# Side-chain changes in a minibinder against a PTS EIIA type-2 domain

The starting design is a 67-residue, four-helix minibinder that sits against its target mainly through helices 1 and 2. The target is a PTS EIIA type-2 domain-containing protein from the Bacteroidota/Chlorobiota group.

Target: MKISDILDASAVCLDLDVKDKTEALVRLIDVLATGGKVRDVQELKRVILEREKLMSTGIGNGVALPHGKTSVVDTSLAALATLRTPIDFDSLDDKPVSIILLLVGTEGNVGMHLRLLSRISRMVGSESFRSSLLGAKSVNDVLELFASYEEERA

Starting design: MSEEEEREIVENLAENPMVLYNVMFDPEGGGESAKEIVKKLEKMSREELIKVAEEWLEKTKEYLKSQ

Structure prediction before any mutation:
């Protein structure tokens, strides 16, 4: 399973205008839920926000990777935002965040969740990939970027 | 998970210590602050980070079997 398989066009938000990480996460979860694959949006918000509260998912270089496993989805789901203005995310490298990639997994498939997280890690560890995301002019540009990256590794 | 899938996980996580720590984070774990742990991981070689990820994955698999 590839990231391009679970990132729908409707779940990509370019130039998102938010003031703090709670607003960013709530907006991105609401966007993810528009696909009709989240049975309980409030429970998903609780899971993601509680995970974030324990330790920031700001993973450095302007990227956050909020994530969680829950029973309110039947498959892994992803959402992506690029931010108009970088926000404080309490990242471990103390840098503000401008790219947020949310990953939601099922409780019954920890292996798939770990595989997807590890693939995202490699993608966003690439400076050229991060620059291409920030330079994207359309949702389709973003989707093609993920597909291209994953085809090269296939 | 197959051995190929496990190796992919381990190798990818070893490339980014902050993601590795984020994945390994155990709220019931003792001790060090997040920044201290990340600082230690950032000083490790790729080979050392691979071993950390492998050990963590093996413990995770053992935990899941005990459920």
């Amino acid at each position: 399973m590839k990231i391009s398989d679970i990132l729908d066009a409707s779940a990509v938000c370019l130039d998102l205008d938010v003031k703090d990480k709670t607003e960013a996460l709530v907006r991105l979860i609401d966007v993810l839920a528009t696909g009709g694959k989240v049975r309980d949006v409030q429970e998903l918000k609780r899971v993601i926000l509680e995970r974030e509260k324990l330790m920031s998912t700001g993973i450095g270089n302007g990227v956050a990777l909020p994530h969680g496993k829950t029973s309110v989805v039947d498959t892994s789901l992803a959402a992506l935002a690029t931010l108009r203005t970088p926000i404080d995310f309490d990242s471990l490298d103390d840098k503000p965040v401008s790219i947020i990639l949310l990953l939601v997994g099922t409780e019954g498939n920890v292996g798939m969740h770990l595989r997807l997280l590890s693939r995202i890690s490699r993608m966003v560890g690439s400076e050229s990939f991060r620059s291409s995301l920030l330079g994207a002019k359309s949702v389709n540009d973003v989707l093609e970027l993920f597909a291209s990256y994953e085809e090269e590794r296939a | 998970m197959s051995e190929e899938e496990e190796r992919e996980i381990v190798e990818n996580l070893a490339e980014n210590p902050m993601v590795l720590y984020n994945v390994m984070f155990d709220p019931e774990g003792g001790g060090e602050s997040a920044k201290e742990i990340v600082k230690k991981l950032e000083k490790m070689s790729r080979e050392e980070l691979i071993k950390v990820a492998e050990e963590w994955l093996e413990k995770t698999k053992e935990y899941l079997k005990s459920q």

Binder helix 1 follows the target helix carrying Leu114, Arg115, Ser118, Arg119 and Arg122. Helix 2 covers target Met55 and Ile59, helix 3 reaches the loop around target Leu92, and helix 4 touches target Val110.

All structures here are predicted, and every binding verdict is computed from them rather than measured. Each variant is built on and compared with the incumbent, the best design so far. Residues belong to the binder unless marked as the target's.

## N12R and L64F

Asn12 rests on target Ser118 and hydrogen-bonds to target Arg122, while Leu64 touches target Val110. With N12R and L64F, the predicted outcome is a large decline in binding.

Phe64 keeps its contact, but Arg12 lands beside target Arg119 and Arg122, and Glu8 loses its salt bridge to the former. Charge repulsion is a likely cause, though neither change is tested alone.

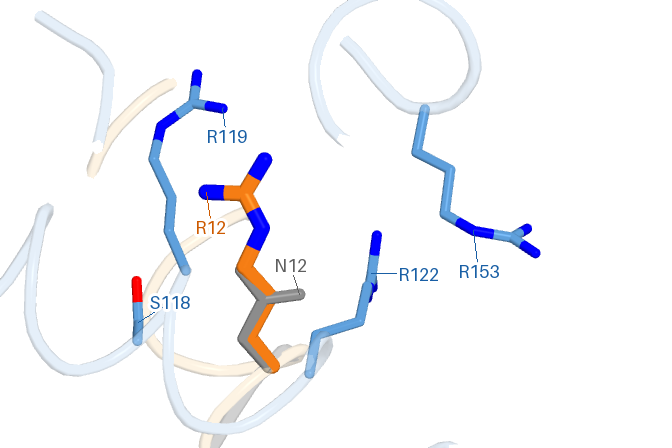
N12R near target Ser118, Arg119 and Arg122, with the old side chain gray, the new one orange and target residues blue. The close-ups each come from a single predicted structure, whose polar contacts are dashed; the description keeps to bonds found in a majority of the models.

## E32G and W56F

Neither Glu32, in a loop, nor Trp56, in helix 4, steadily touches the target. Introduce E32G and W56F and you get a predicted decline.

Phe56 now reaches target Leu114 and Asp26 engages target Arg51 and His67, while Phe25 leaves target Leu54. A floppier loop or poorer internal packing may outweigh the gains.

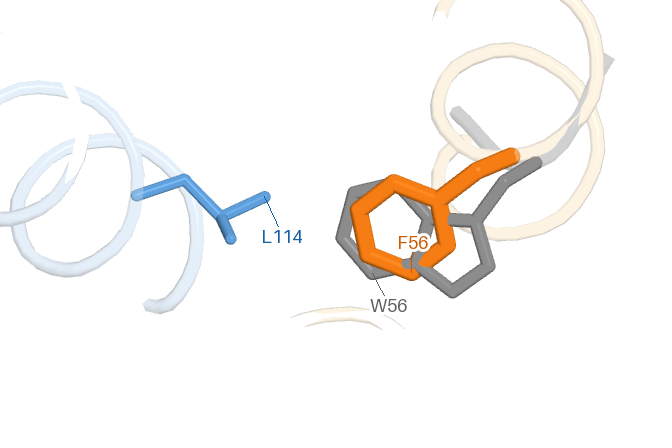
W56F beside target Leu114.

## N12W, M18V and W56Y

This variant replaces Asn12, next to target Ser118 and Arg122, along with Trp56 and helix 2's Met18, which lies across target Ile59, Leu92 and Asp93. The complex bearing N12W, M18V and W56Y is predicted to be far looser than the incumbent's.

No reliable pose emerges. Crowding at 12 and lost reach at 18 are possibilities, but the changes cannot be separated.

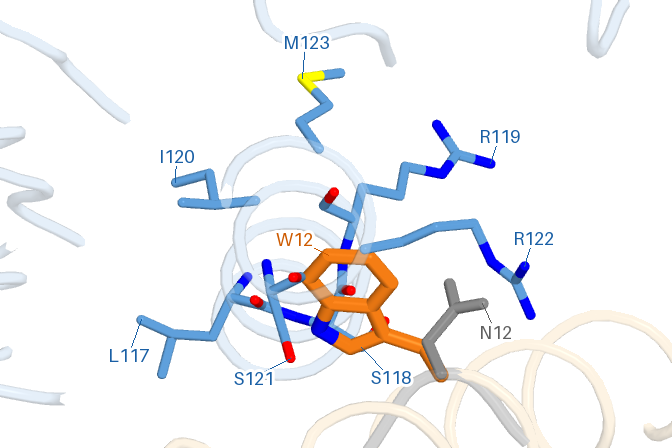
N12W, with the variant laid onto the earlier pose, near target Ser118, Arg119 and Arg122.

## E5I, I37V and T60V

Glu5 in helix 1 forms a salt bridge with target Arg115; Ile37 and Thr60, in helices 3 and 4, have no steady target contact. With E5I, I37V and T60V, the modelled outcome is an improvement, and this becomes the incumbent.

Ile5 and Glu8 lie against target Arg115, Val60 grazes target Val110 and Leu114, and Val37 stays off the interface. Better hydrophobic packing is plausible, but no single change can take the credit.

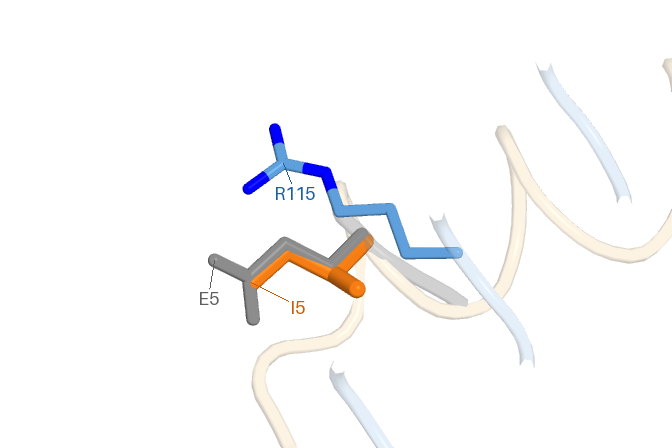
E5I beside target Arg115.

## W56V

In the new incumbent, Trp56 leans on target Leu114. Introduce W56V and predicted binding falls sharply.

The binder no longer has a well-defined placement. Valine is much smaller and favors helices less, so it probably undermines helix 4's packing as well as that contact.

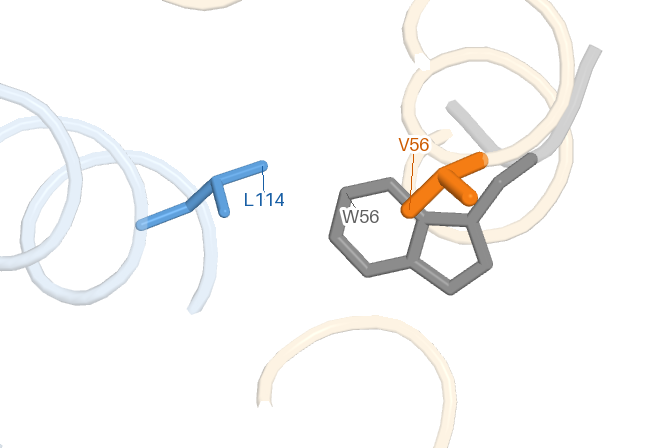
W56V beside target Leu114.

## V23S, K35Y and L64M

Val23 touches target Leu117, Lys35 pairs with target Asp94, and Leu64 meets target Val110. With V23S, K35Y and L64M, the complex is expected to be much looser.

The pose is too uncertain to read. Putting serine against leucine, or removing the charge that faces aspartate, could be responsible.

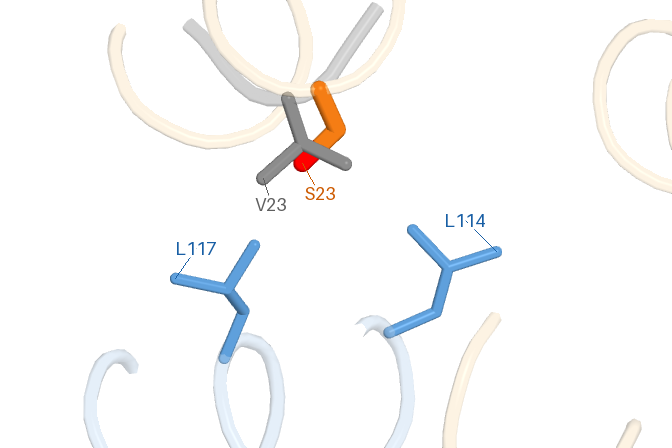
V23S near target Leu114 and Leu117.

## E8D, N22F and L64F

Glu8 pairs with target Arg115 and Arg119, Asn22 hydrogen-bonds to target Arg51 and the backbone of target Ser56, and Leu64 touches target Val110. The computed outcome of E8D, N22F and L64F is a steep decline.

No dependable pose results. Phenylalanine cannot make asparagine's side-chain hydrogen bonds, and aspartate has less reach than glutamate; either might contribute.

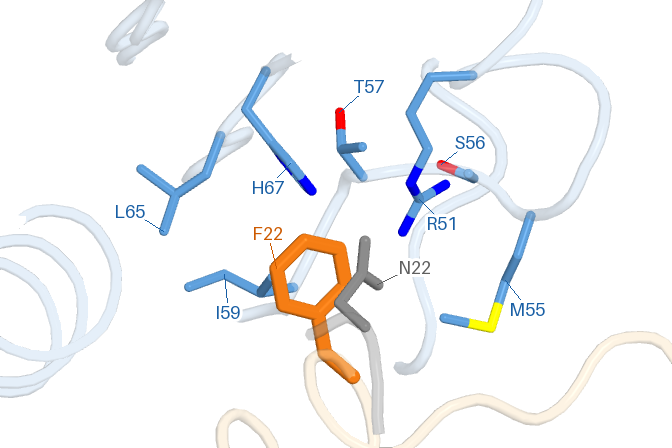
N22F among target Arg51, Met55, Ser56 and His67.

## I9Y and P27Y

Ile9 nestles among target Leu114, Arg115 and Ser118, while Pro27 in helix 2 only brushes target Leu54. Introduce I9Y and P27Y and you get weaker predicted binding.

Tyr9 hydrogen-bonds to the backbone of target Gly111 and Arg115, and Tyr27 reaches target Val110 and Leu114. However, Met1 loses target Gly111 and Glu8 loses target Arg115, suggesting that the added bulk displaces helix 1.

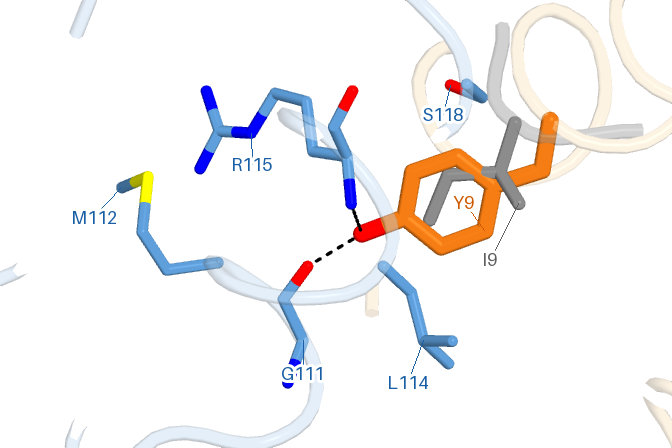
I9Y near target Gly111, Leu114, Arg115 and Ser118.

## W56L

W56L puts leucine where tryptophan meets target Leu114. The modelled complex is likely looser than the incumbent's.

Leu56 makes no steady target contact. Leucine suits a helix better than valine, which may explain the milder loss, but it apparently cannot fill tryptophan's space.

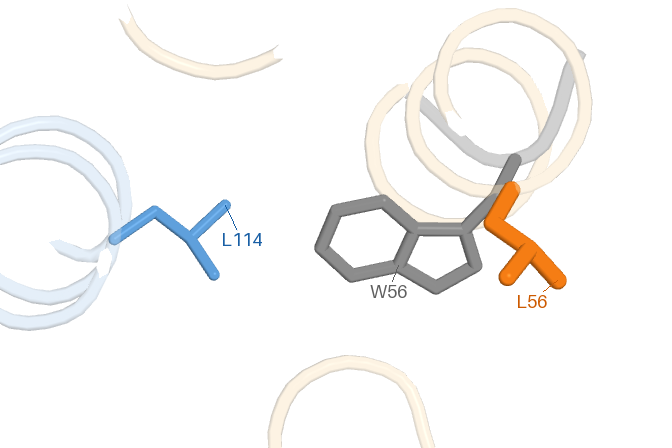
W56L beside target Leu114.

## P27N

P27N replaces the proline that skims target Leu54. The predicted outcome is an improvement, and the change is carried forward.

Asn27 has no steady target contact, but its neighbors gain: Phe25 meets target Arg51, and Asp26 forms a salt bridge with that arginine and a hydrogen bond to target His67. Glu8 and Asn22 lose some packing. Removing proline probably lets this part of helix 2 settle more favorably.

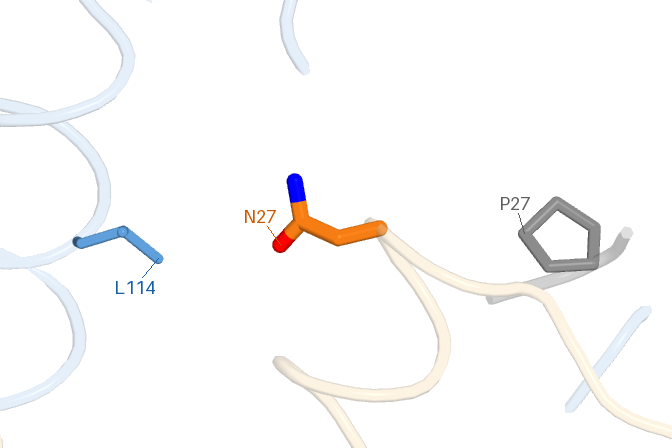
P27N near target Leu114, with the old binder laid onto the new pose.

## I9T and L13H

Ile9 and Leu13 both touch target Ser118, and Ile9 also covers target Leu114 and Arg115. Introduce I9T and L13H and you get a large predicted decline.

Thr9 retains only target Ser118, and Glu8 loses its salt bridge to target Arg115. His13 adds contact with target Leu117 and a hydrogen bond to the backbone of target Leu114, which seemingly fail to repay the lost hydrophobic packing.

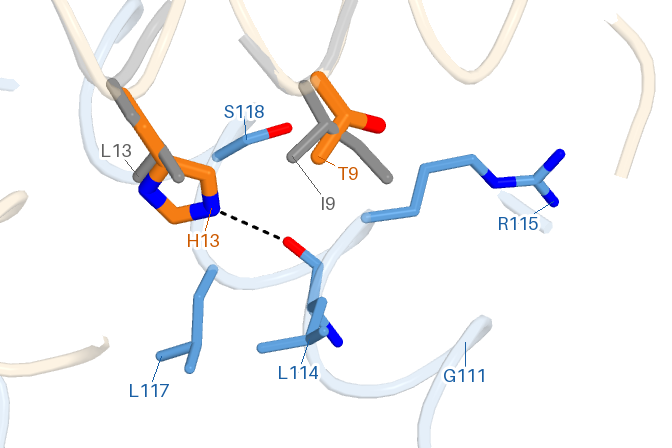
I9T and L13H near target Leu114, Arg115, Leu117 and Ser118.

## V38L

Val38 in helix 3 rests against target Leu92. The complex bearing V38L is predicted to be about as tight as before, so the incumbent stays.

Leu38 touches the same residue, and its extra carbon appears to add little.

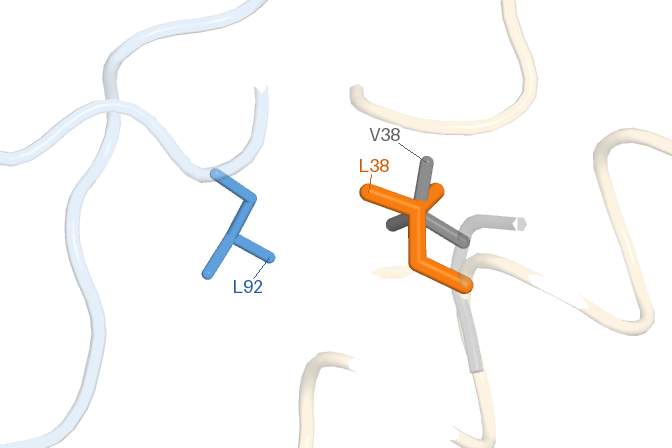
V38L beside target Leu92.

## L64M

L64M changes the side chain touching target Val110. The computed outcome is essentially no change, and leucine stays.

Met64 has no steady target contact, and Asp26 loses its packing against target His67. The contact at 64 therefore looks peripheral.

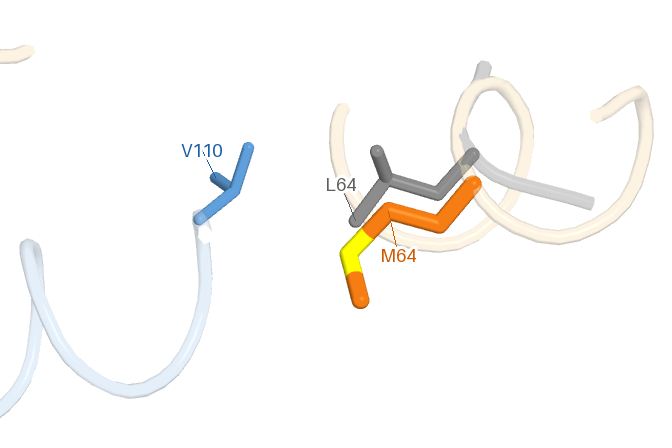
L64M beside target Val110.

## M1Q, N12Y and V19S

Met1 touches target Gly111, Asn12 hydrogen-bonds to the backbone of target Ser118, and Val19 sits against target Ile59 and Ser121. Introduce M1Q, N12Y and V19S and expected binding drops steeply.

The binder cannot be placed with confidence. A bulky ring at 12 and a polar group facing isoleucine are both suspects.

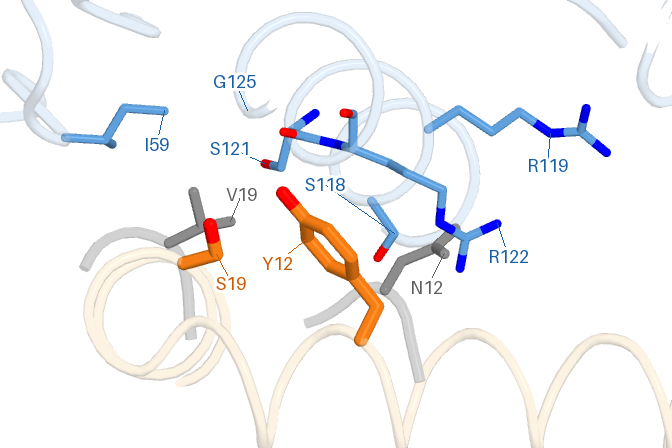
N12Y and V19S near target Ile59, Ser118, Ser121 and Arg122.

## N22Y and N27I

Asn22 hydrogen-bonds to target Arg51 and Ser56 and touches target Met55 and His67; Asn27 has no steady partner. With N22Y and N27I, the predicted complex is far looser.

Tyr22 spreads along the target loop from Met55 to Ile59, bonding to its backbone but no longer to target Arg51. Ile27 stays off the interface. The broader contact may be a poor trade for asparagine's compact polar fit.

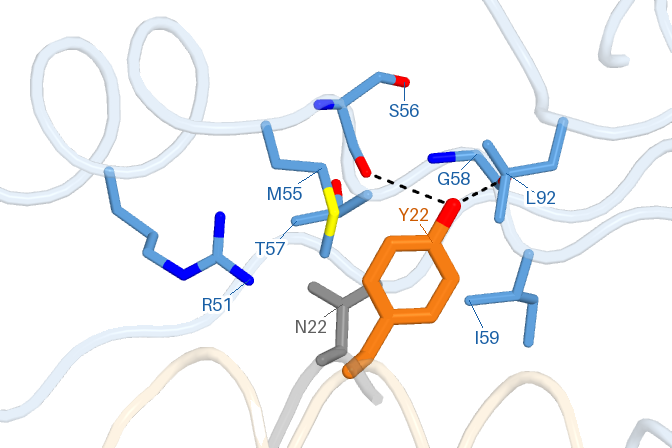
N22Y near target Arg51, Met55, Ser56, Gly58 and Ile59.

## S33N and E47K

Neither Ser33, in a loop, nor Glu47, in helix 4, steadily contacts the target. With S33N and E47K, the predicted outcome is an improvement, and both changes join the incumbent.

The new residues also stay off the interface, and Asp26 loses packing against target His67. The contacts do not explain this gain.

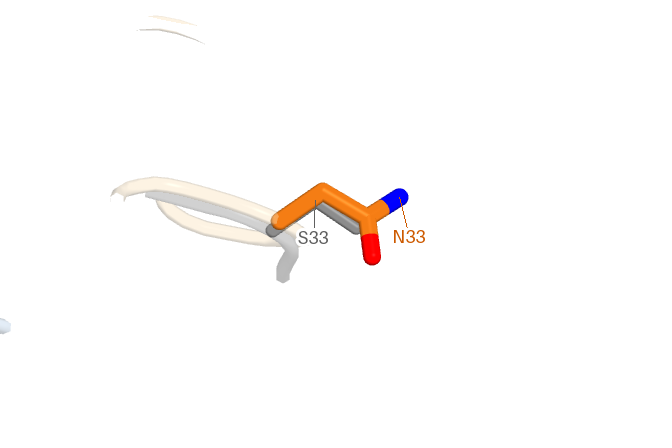
S33N, with no target residue close enough to draw.

## M18R, V23L and W56L

Met18 spans target Ile59, Gly60, Leu92 and Asp93, Val23 just grazes target Leu117, and Trp56 meets target Leu114. Introduce M18R, V23L and W56L and modelled binding declines.

Arg18 keeps those neighbors and hydrogen-bonds to the backbone of target Ile59, Leu23 touches target Leu114 and Leu117, and Leu56 loses contact. W56L was unfavorable alone and may account for the result.

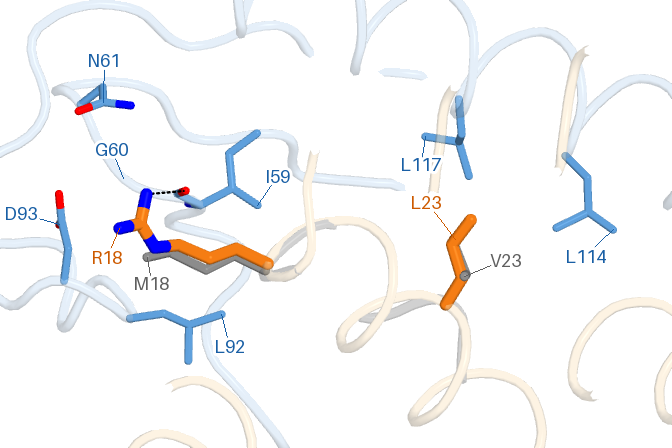
M18R and V23L near target Ile59, Leu92, Asp93, Leu114 and Leu117.

## I5E

I5E restores the original glutamate where Ile5 lies against target Arg115. The modelled complex is likely no different from the incumbent's, and Ile5 stays.

Glu5 regains its salt bridge to that arginine as Glu8 loses its own, so the effects may cancel. This hints that E5I was not the main source of the earlier gain.

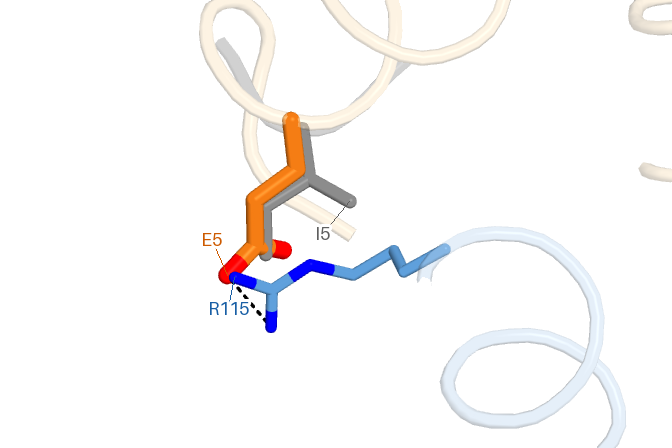
I5E beside target Arg115.

## F25V

F25V shrinks the helix 2 side chain covering target Arg51, Leu54 and Met55. The predicted outcome is about the same binding, and Phe25 stays.

Val25 still touches target Leu54 and Met55, which may be enough. Asn22 gains a backbone hydrogen bond to target Arg51, while Val38 loses target Leu92.

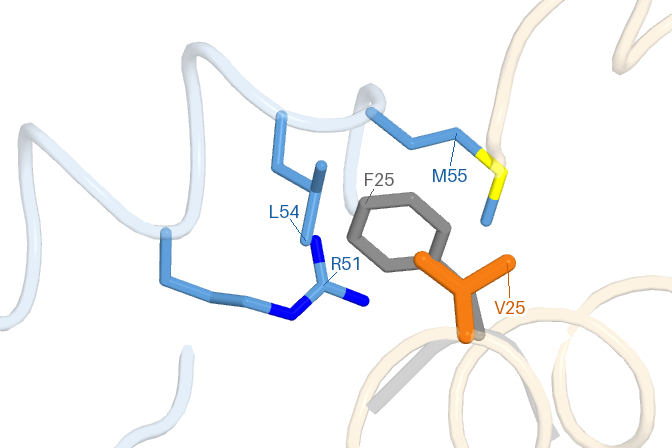
F25V near target Arg51, Leu54 and Met55.

## The final design: E5I, P27N, S33N, I37V, E47K and T60V

The best design is predicted to bind far better than the start, with a confidently modelled interface.

Final design: MSEEIEREIVENLAENPMVLYNVMFDNEGGGENAKEVVKKLEKMSRKELIKVAEEWLEKVKEYLKSQ

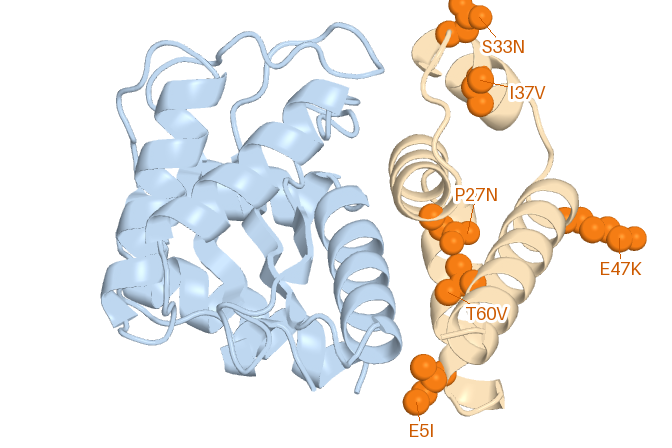
The final complex, with the target pale blue, the binder pale orange and side chains that differ from the start as orange spheres.

## What this target wants

Along the target's arginine-rich helix, the predictions favor acidic Glu8, hydrophobic Ile9 and Leu13, and compact, neutral Asn12. Position 5 accepts isoleucine or glutamate.

On helix 2, the favored designs keep nonpolar Met18 and Val19 against target Ile59, with polar Asn22 and Asp26 facing target Arg51 and His67. Asparagine is preferred to proline at 27. Lys35 complements target Asp90 and Asp94, and tryptophan, beside target Leu114, is the best residue tried at 56. Positions 25, 38 and 64 tolerate the hydrophobic swaps tested singly.

The predictions argue most directly against shrinking Trp56. They also disfavor arginine or aromatics at 12, aromatics at 22, and polar replacements at 9, 13, 19 and 23, although that evidence comes from combined changes. Extra contacts alone are a poor guide, since several variants gain them and still lose predicted affinity.